# Notebook: a nanobody against an HPt domain-containing protein

The target was an HPt domain-containing protein from Bacteroidota, possibly one domain of a longer chain.

Target sequence: MEQPNLNYIKELSGGDAGFEKKLIGVVQTELPQEIAEYEGNMNDSAFAKAAENVHKIKHKLGIVGLEKGYELAIAYEDELKEGKSTLKEEFDSILTAVIHFIKDL

Starting nanobody, the first baseline, numbered sequentially along the chain: QVQLVESGGGLVQPGGSLRLSCAASGSISDAFLVGWYRQAPGEQRESVASMTSDGLTNYADSVKGRFTISRDNAKNTVALQMNSLKPEDTAVYYCHAFEFVDGKARHYWGQGTQVTVSS

Computed backbone of the complex, before any changes:
Amino acid sequence: MEQPNLNYIKELSGGDAGFEKKLIGVVQTELPQEIAEYEGNMNDSAFAKAAENVHKIKHKLGIVGLEKGYELAIAYEDELKEGKSTLKEEFDSILTAVIHFIKDL
Amino acid sequence: QVQLVESGGGLVQPGGSLRLSCAASGSISDAFLVGWYRQAPGEQRESVASMTSDGLTNYADSVKGRFTISRDNAKNTVALQMNSLKPEDTAVYYCHAFEFVDGKARHYWGQGTQVTVSS
Repeated sequence: MEQPNLNYIKELSGGDAGFEKKLIGVVQTELPQEIAEYEGNMNDSAFAKAAENVHKIKHKLGIVGLEKGYELAIAYEDELKEGKSTLKEEFDSILTAVIHFIKDL
Repeated sequence: QVQLVESGGGLVQPGGSLRLSCAASGSISDAFLVGWYRQAPGEQRESVASMTSDGLTNYADSVKGRFTISRDNAKNTVALQMNSLKPEDTAVYYCHAFEFVDGKARHYWGQGTQVTVSS
């Protein structure tokens, strides 16, 4: 079972603690906002706009080490563009796990 | 696959300016991070400037205030404006992109362009 982690962020920062903090900060600041927009669009059944939110969210899932979550997000983004939401519950559970992870950083 | 090609390197006097450009063969709008690295002879490759997909920038301390990274997603290009160049900036400069493809982290590197700052 994959778990969120900072391995890619540490790799990209290359030992620069300031850059590492900037990258972590991007995730901590932007991901909750993107999730809130996603939830609002899903509540409005605005699936095309929700797909745009998932597009941005998936990159943050990848950077926090959720490679399988990234793949799920690709499929979810694609089905939302077609007006389908069959992966919603699985995707939302991933978001819950990531939010818990980034709040404790 | 994304291919990155740098241009704009050359010989310049101290205090001069150069603008490096990096052309991508595919879209870089999905790259989490794009940037510029440099490597002088006998040294390790080091990050010079980087930018996230949402526009957050980071610069090495040695270049802050002198270098500016920018990107144009419509043209699939990344640029590095280098002002007030010093002999210590002499290096091969590489364009870099980091993204996820099929759930795997991928690093893309250009071939490099030589920048020489000398009288």

Nothing described here was made or tested in a laboratory: the structures are computed models, and every effect on binding is a prediction.

## The second and third loops

Trial 1 made the change T52I in CDR2. Predicted binding was stronger than the baseline's, so Ile52 was carried forward. Thr52 had sat near the target's Leu23 without making much of a contact. Ile52 reached both Leu23 and Val26, two nonpolar residues on the target's helices. Elsewhere, the binder's Ser50 came to rest against Phe19, and its Asn58 gained a hydrogen bond to Asp16. There were losses too: Asp30 of the binder gave up a hydrogen bond to His55, along with a backbone hydrogen bond to His59 and its packing there. A likely reason for the net gain is that isoleucine is larger and more nonpolar than threonine, which suits a greasy patch.

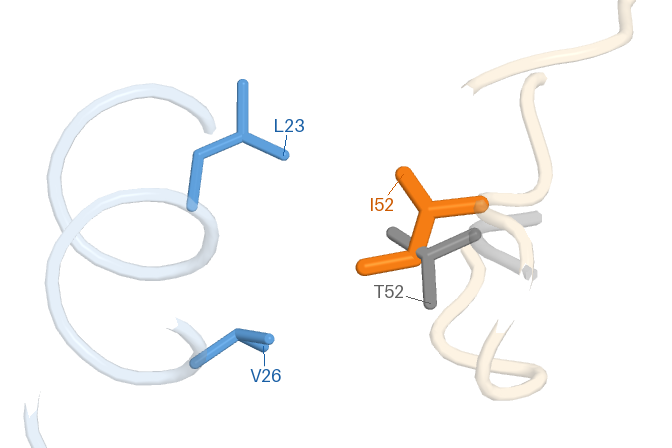
Close-up of T52I, with the old side chain in gray, the new one in orange and the target's Leu23 and Val26 in blue. Only one of the repeated predictions is pictured each time, with dashes for its possible hydrogen bonds; some don't hold up in repeat predictions, and the text doesn't count them.

Trial 2 made the change A105G in CDR3, on the baseline that now held Ile52. Predicted binding was again stronger, and Gly105 joined the baseline. Ala105 had placed its small side chain against the target's Tyr8. Gly105 has no side chain to offer, but its backbone formed a hydrogen bond to the same tyrosine. The neighboring binder residues also showed new contacts: Gly103 made a backbone hydrogen bond to Glu71, and Lys104 formed a salt bridge with Glu67. Less favorably, Asp102 came close to Glu71, which carries the same negative charge. Glycine is the smallest and most flexible residue, so it may have let this stretch of the loop settle closer to the target.

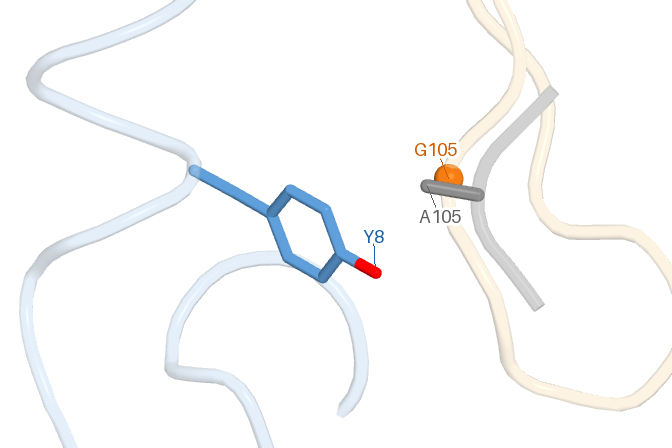
Close-up of A105G, with the target's Tyr8.

## The first loop, and position 105

Trial 3 made the change A31I in CDR1. Predicted binding was about the same, and the baseline kept Ala31. The alanine lay at the edge of the target's His59 with almost no contact, and the much larger isoleucine did no better. Extra nonpolar bulk probably brings little where it finds no surface to cover.

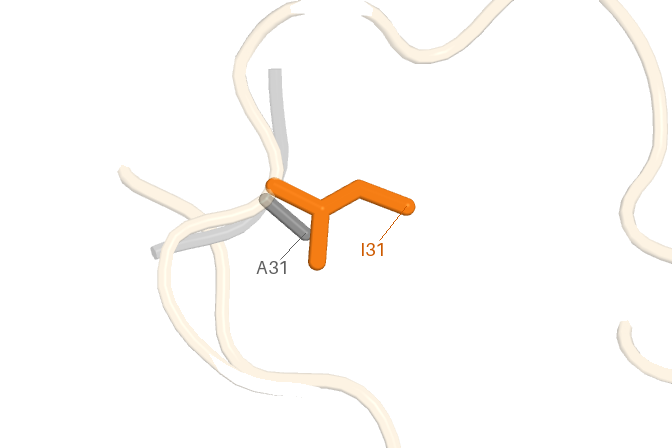
Close-up of A31I, where no target residue is close enough to be drawn.

Trial 4 made the change D30Y, also in CDR1. It left predicted binding essentially level with the baseline, so Asp30 stayed. In the baseline model of that moment, Asp30 had only a marginal contact with the target's His59. Tyr30 instead laid its ring against His55. At the same time, the binder's Gly103 lost its backbone hydrogen bond to Glu71, His107 lost its packing against Glu11, and Asp102 was no longer near Glu71. The new aromatic contact may have been offset by the contacts lost in CDR3.

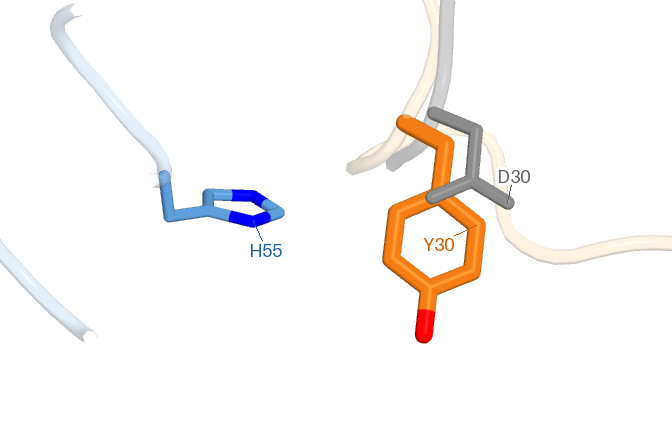
Close-up of D30Y, with the target's His55.

Trial 5 made the change G105R in CDR3. Predicted binding was far weaker, and Gly105 was retained. The glycine's backbone had been hydrogen-bonded to the target's Tyr8. With arginine there, the model no longer placed the nanobody on the target with any confidence, so no new contacts can be read from it. Acidic target residues lie in this region, which might seem to welcome a positive charge. The size of the side chain is a plausible obstacle, though this trial alone could not separate size from charge.

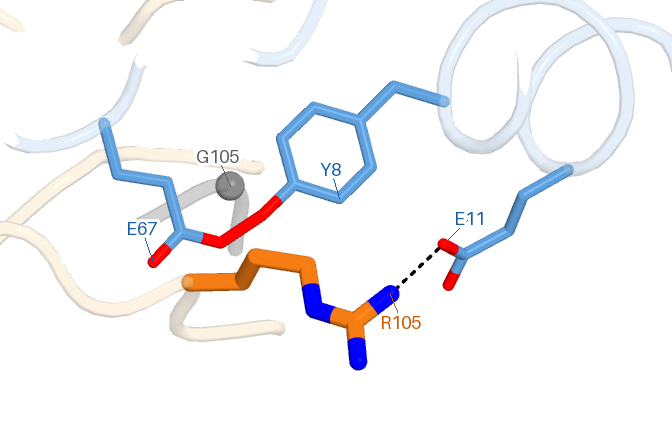
Close-up of G105R, with the target's Tyr8, Glu11 and Glu67.

Trial 6 made the change G105L at the same position. The result was again a far weaker predicted binder, and the baseline was unchanged. As with arginine, the model gave no trustworthy placement, and the backbone hydrogen bond from Gly105 to Tyr8 could not be counted on. Leucine is nonpolar and uncharged, so charge is not needed to explain the trouble. What leucine and arginine share is bulk, and that is the simpler inference for both.

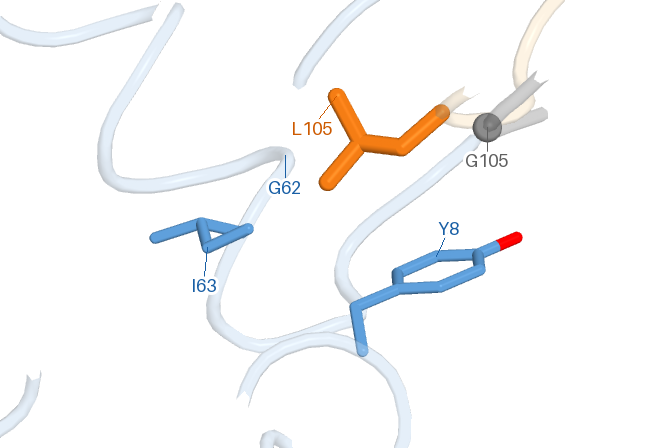
Close-up of G105L, with the target's Tyr8, Gly62 and Ile63.

## Positions 32, 102 and 52

Trial 7 made the change F32Y in CDR1. Predicted binding was about the same, and Phe32 remained in the baseline. Phe32 rested against the target's Leu12, His59 and Ile63, and Tyr32 kept all three contacts. Around it, the binder's Asp54 gained packing against Val26, while Thr57 lost a backbone hydrogen bond to Lys22 and His107 lost its packing against Glu11. Tyrosine keeps the aromatic ring, which probably explains why so little changed. Its added hydroxyl made no hydrogen bond to the target in the model.

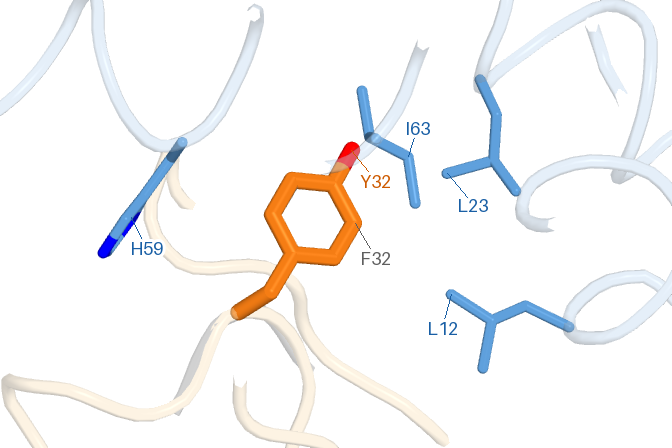
Close-up of F32Y, with the target's Leu12, Leu23, His59 and Ile63.

Trial 8 made the change D102W in CDR3. No real difference in predicted binding appeared, and Asp102 was kept. The aspartate sat close to the target's Glu71, negative beside negative. Tryptophan removed that clash of charge but had only a marginal contact with Glu71 in its place. Relief from repulsion, without a firm new contact, seems to have been worth little here.

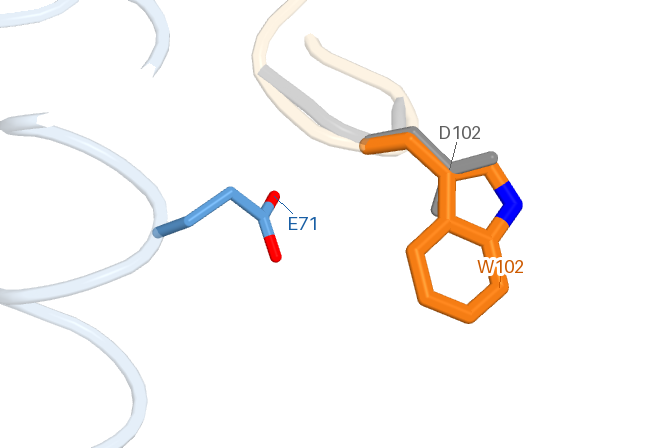
Close-up of D102W, with the target's Glu71.

Trial 9 made the change I52W in CDR2, at the position altered in the first trial. Predicted binding was far weaker, and Ile52 stayed. In the baseline model, Ile52 packed against the target's Val26. Trp52 touched both Leu23 and Val26, so its own contacts looked no poorer. The only loss recorded elsewhere was the binder's Asp54 coming away from Glu30. These contacts do not account for so large a drop. Tryptophan's much greater size may strain the fit, but that is only a guess.

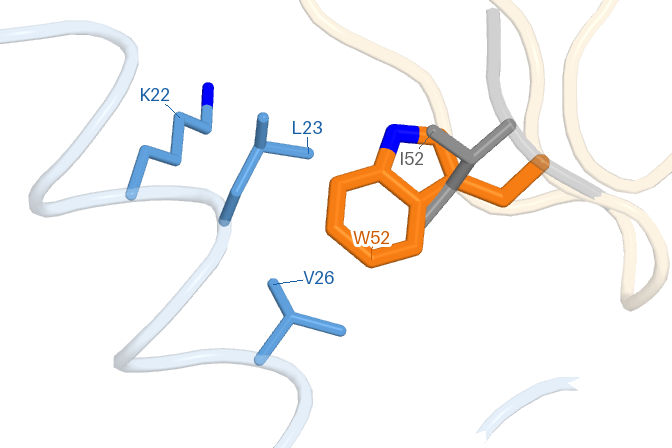
Close-up of I52W, with the target's Lys22, Leu23 and Val26.

Trial 10 made the change F32D in CDR1. This gave far weaker predicted binding, and the baseline still held Phe32. The phenylalanine's contacts with the target's Leu12, His59 and Ile63 disappeared, replaced by a single hydrogen bond from Asp32 to His59. The nanobody also shifted on the target, and Asp102 moved away from Glu71. A short, charged side chain is a poor partner for Leu12 and Ile63, and one polar contact with His59 probably could not make up for them.

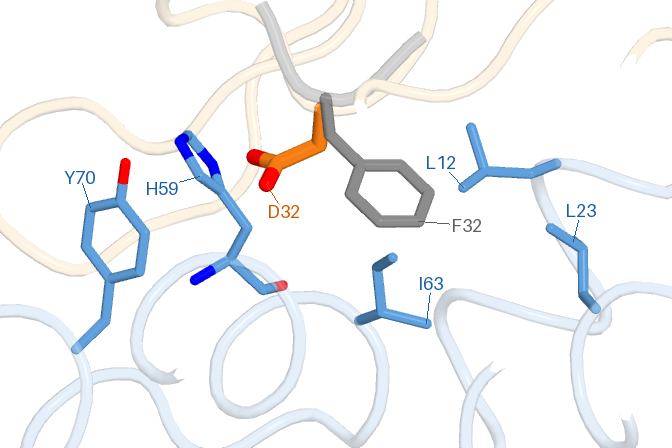
Close-up of F32D, with the target's Leu12, Leu23, His59, Ile63 and Tyr70.

Trial 11 made the change D102N in CDR3. Predicted binding was about the same, so Asp102 stayed in place. Asparagine is close to aspartate in size but carries no charge. It ended the like-charge contact with the target's Glu71 and, like tryptophan before it, was left with only a slight touch there. The repulsion at this spot therefore seems to cost little in the predictions.

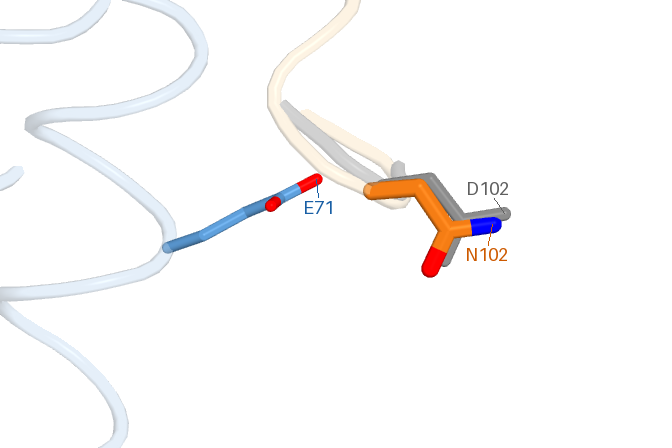
Close-up of D102N, with the target's Glu71.

## The second loop near His59, and the first loop

Trial 12 made the change S53I in CDR2. Predicted binding was stronger, and Ile53 entered the baseline beside Ile52 and Gly105. Ser53 had been near the target's His59 with hardly any contact, whereas Ile53 packed against it. The binder's Asp30, in the neighboring loop, also regained a hydrogen bond to His55. Isoleucine offers more nonpolar surface than serine, and this probably helped it cover the face of the histidine.

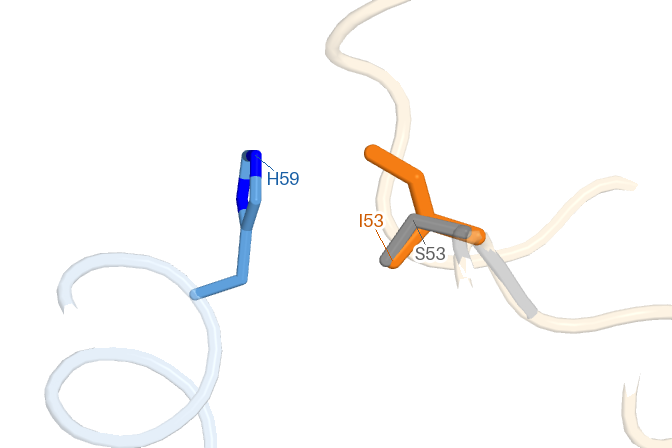
Close-up of S53I, with the target's His59.

Trial 13 made the change F32K in CDR1. Predicted binding was far weaker, and Phe32 was kept. The phenylalanine had packed against the target's Leu12 and Ile63. Lys32 kept a contact with Ile63 and added both packing and a hydrogen bond to His59, but it lost Leu12. Further off, the binder's Asp30 lost its hydrogen bond to His55, Leu56 lost its packing against Val26, and Asp54 was no longer close to Glu34. A charged side chain is likely a costly fit beside nonpolar residues, even when it finds a polar partner nearby.

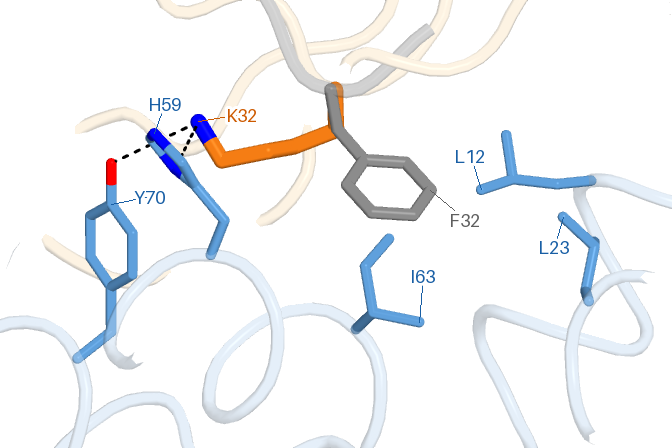
Close-up of F32K, with the target's Leu12, Leu23, His59, Ile63 and Tyr70.

Trial 14 made the change D30G, also in CDR1. Predicted binding was about the same, and Asp30 was not replaced. In this baseline, the aspartate hydrogen-bonded to the target's His55 and packed against His59. Glycine gave up both and kept only a faint contact with His59. That so little changed suggests these contacts carry little weight in the prediction, which fits the level result for tyrosine at the same position.

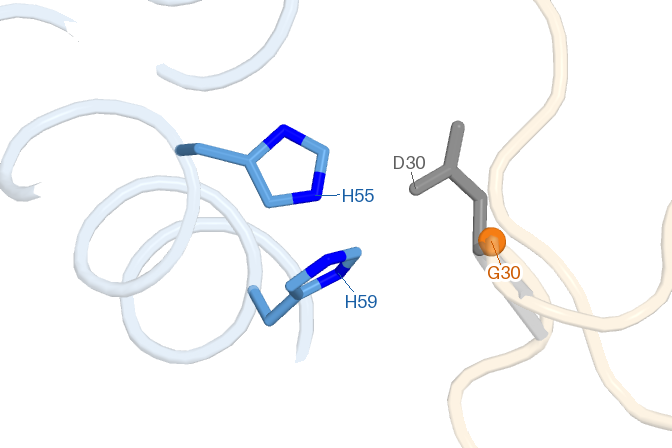
Close-up of D30G, with the target's His55 and His59.

## The third loop, and position 32

Trial 15 made the change F98Y in CDR3. Predicted binding was weaker, though not drastically so, and Phe98 was kept. Phe98 had packed against the target's Tyr8 and Leu12. Tyr98 held on to Leu12 and gained a hydrogen bond to Glu11, but lost Tyr8. The binder's His107 lost its own hydrogen bond to Glu11, Asp30 lost the one to His55, and Ile52 came away from Leu23, while Phe32 gained contact with Leu23. The added hydroxyl makes the ring more polar, and its new bond may not have repaid the contacts given up.

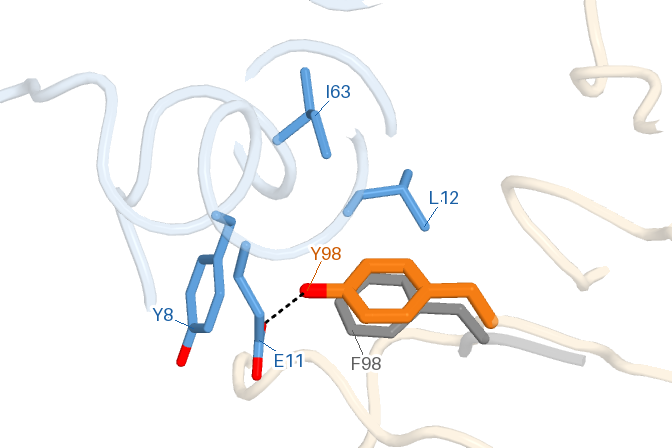
Close-up of F98Y, with the target's Tyr8, Glu11, Leu12 and Ile63.

Trial 16 made the change G103H in CDR3. Predicted binding was about the same, and the baseline kept Gly103. The glycine's backbone had made a hydrogen bond to the target's Glu71. His103 lost that bond but packed its side chain against the same glutamate. One modest contact seems to have been traded for another.

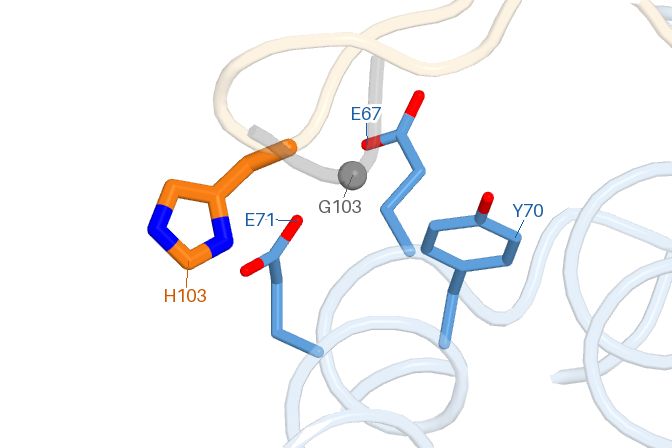
Close-up of G103H, with the target's Glu67, Tyr70 and Glu71.

Trial 17 made the change F32Y once more, this time on the baseline that included Ile53. Predicted binding was about the same, as it had been before, and Phe32 remained. Tyr32 kept the contacts with the target's Leu12 and Ile63 and also packed against His59. The binder's Thr57 lost its backbone hydrogen bond to Lys22. The aromatic ring is again the likely common factor, with the hydroxyl neither clearly helping nor hurting.

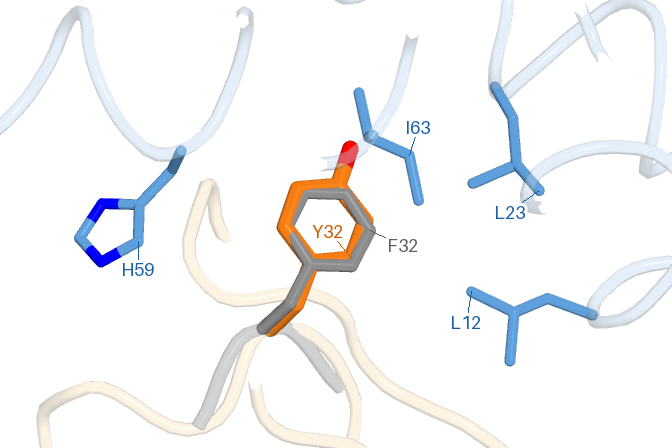
Close-up of F32Y on the later baseline, with the target's Leu12, Leu23, His59 and Ile63.

Trial 18 made the change F32D, also repeated on the later baseline. Predicted binding was far weaker, and Phe32 was kept. This time the model gave no dependable placement of the nanobody at all, so the fate of the contacts with the target's Leu12 and Ile63 cannot be traced. The result agrees with the earlier aspartate trial: a negative charge appears badly suited to this nonpolar spot.

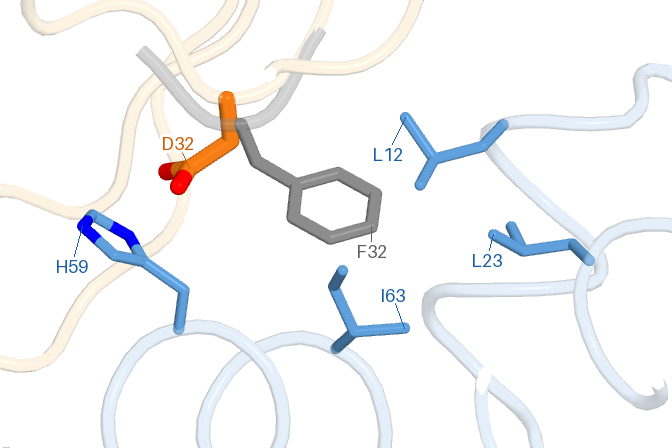
Close-up of F32D on the later baseline, with the target's Leu12, Leu23, His59 and Ile63.

## The final design

The best design overall was the baseline left standing after these trials: the starting nanobody with T52I + S53I + A105G. Its predicted binding was far stronger than the starting design's, and its modelled interface was confident.

Final nanobody: QVQLVESGGGLVQPGGSLRLSCAASGSISDAFLVGWYRQAPGEQRESVASMIIDGLTNYADSVKGRFTISRDNAKNTVALQMNSLKPEDTAVYYCHAFEFVDGKGRHYWGQGTQVTVSS

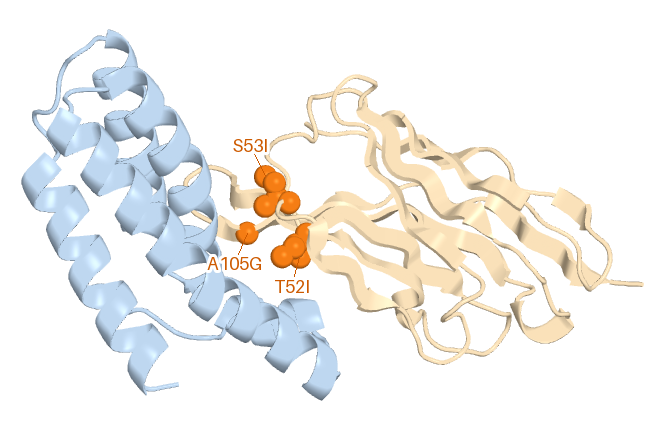
The whole final complex, with the target in pale blue, the binder in pale orange and the side chains that differ from the start as orange spheres.

## What this target wants from a binder

The predictions favor a nonpolar core with polar contacts around it. Position 32 needs an aromatic ring against the target's Leu12 and Ile63. Phenylalanine and tyrosine served equally well, while aspartate and lysine were both far weaker. Position 98 also favors an aromatic residue, with phenylalanine ahead of tyrosine, where it meets Tyr8 and Leu12.

In CDR2, position 52 favors a mid-sized nonpolar side chain facing Leu23 and Val26. Isoleucine improved on threonine, but tryptophan went much too far. Position 53 favors isoleucine over serine, next to His59.

Position 105 favors glycine, near Tyr8. Alanine was workable but weaker, and the large side chains of arginine and leucine are best avoided.

Some positions proved tolerant. Changes at 30, 31, 102 and 103 left predicted binding about level, so they offer freedom but no demonstrated gain. That includes removing the negative charge at 102 beside Glu71.

Other parts of the final interface were never varied, so their value is inferred from contacts alone. Leu33, Leu56 and Phe100 of the binder add nonpolar packing. Asp54 pairs with the target's Lys60, Lys104 pairs with Glu67, and Asn58 hydrogen-bonds to Asp16 and Lys22. These are sensible features to preserve, though no trial tested them.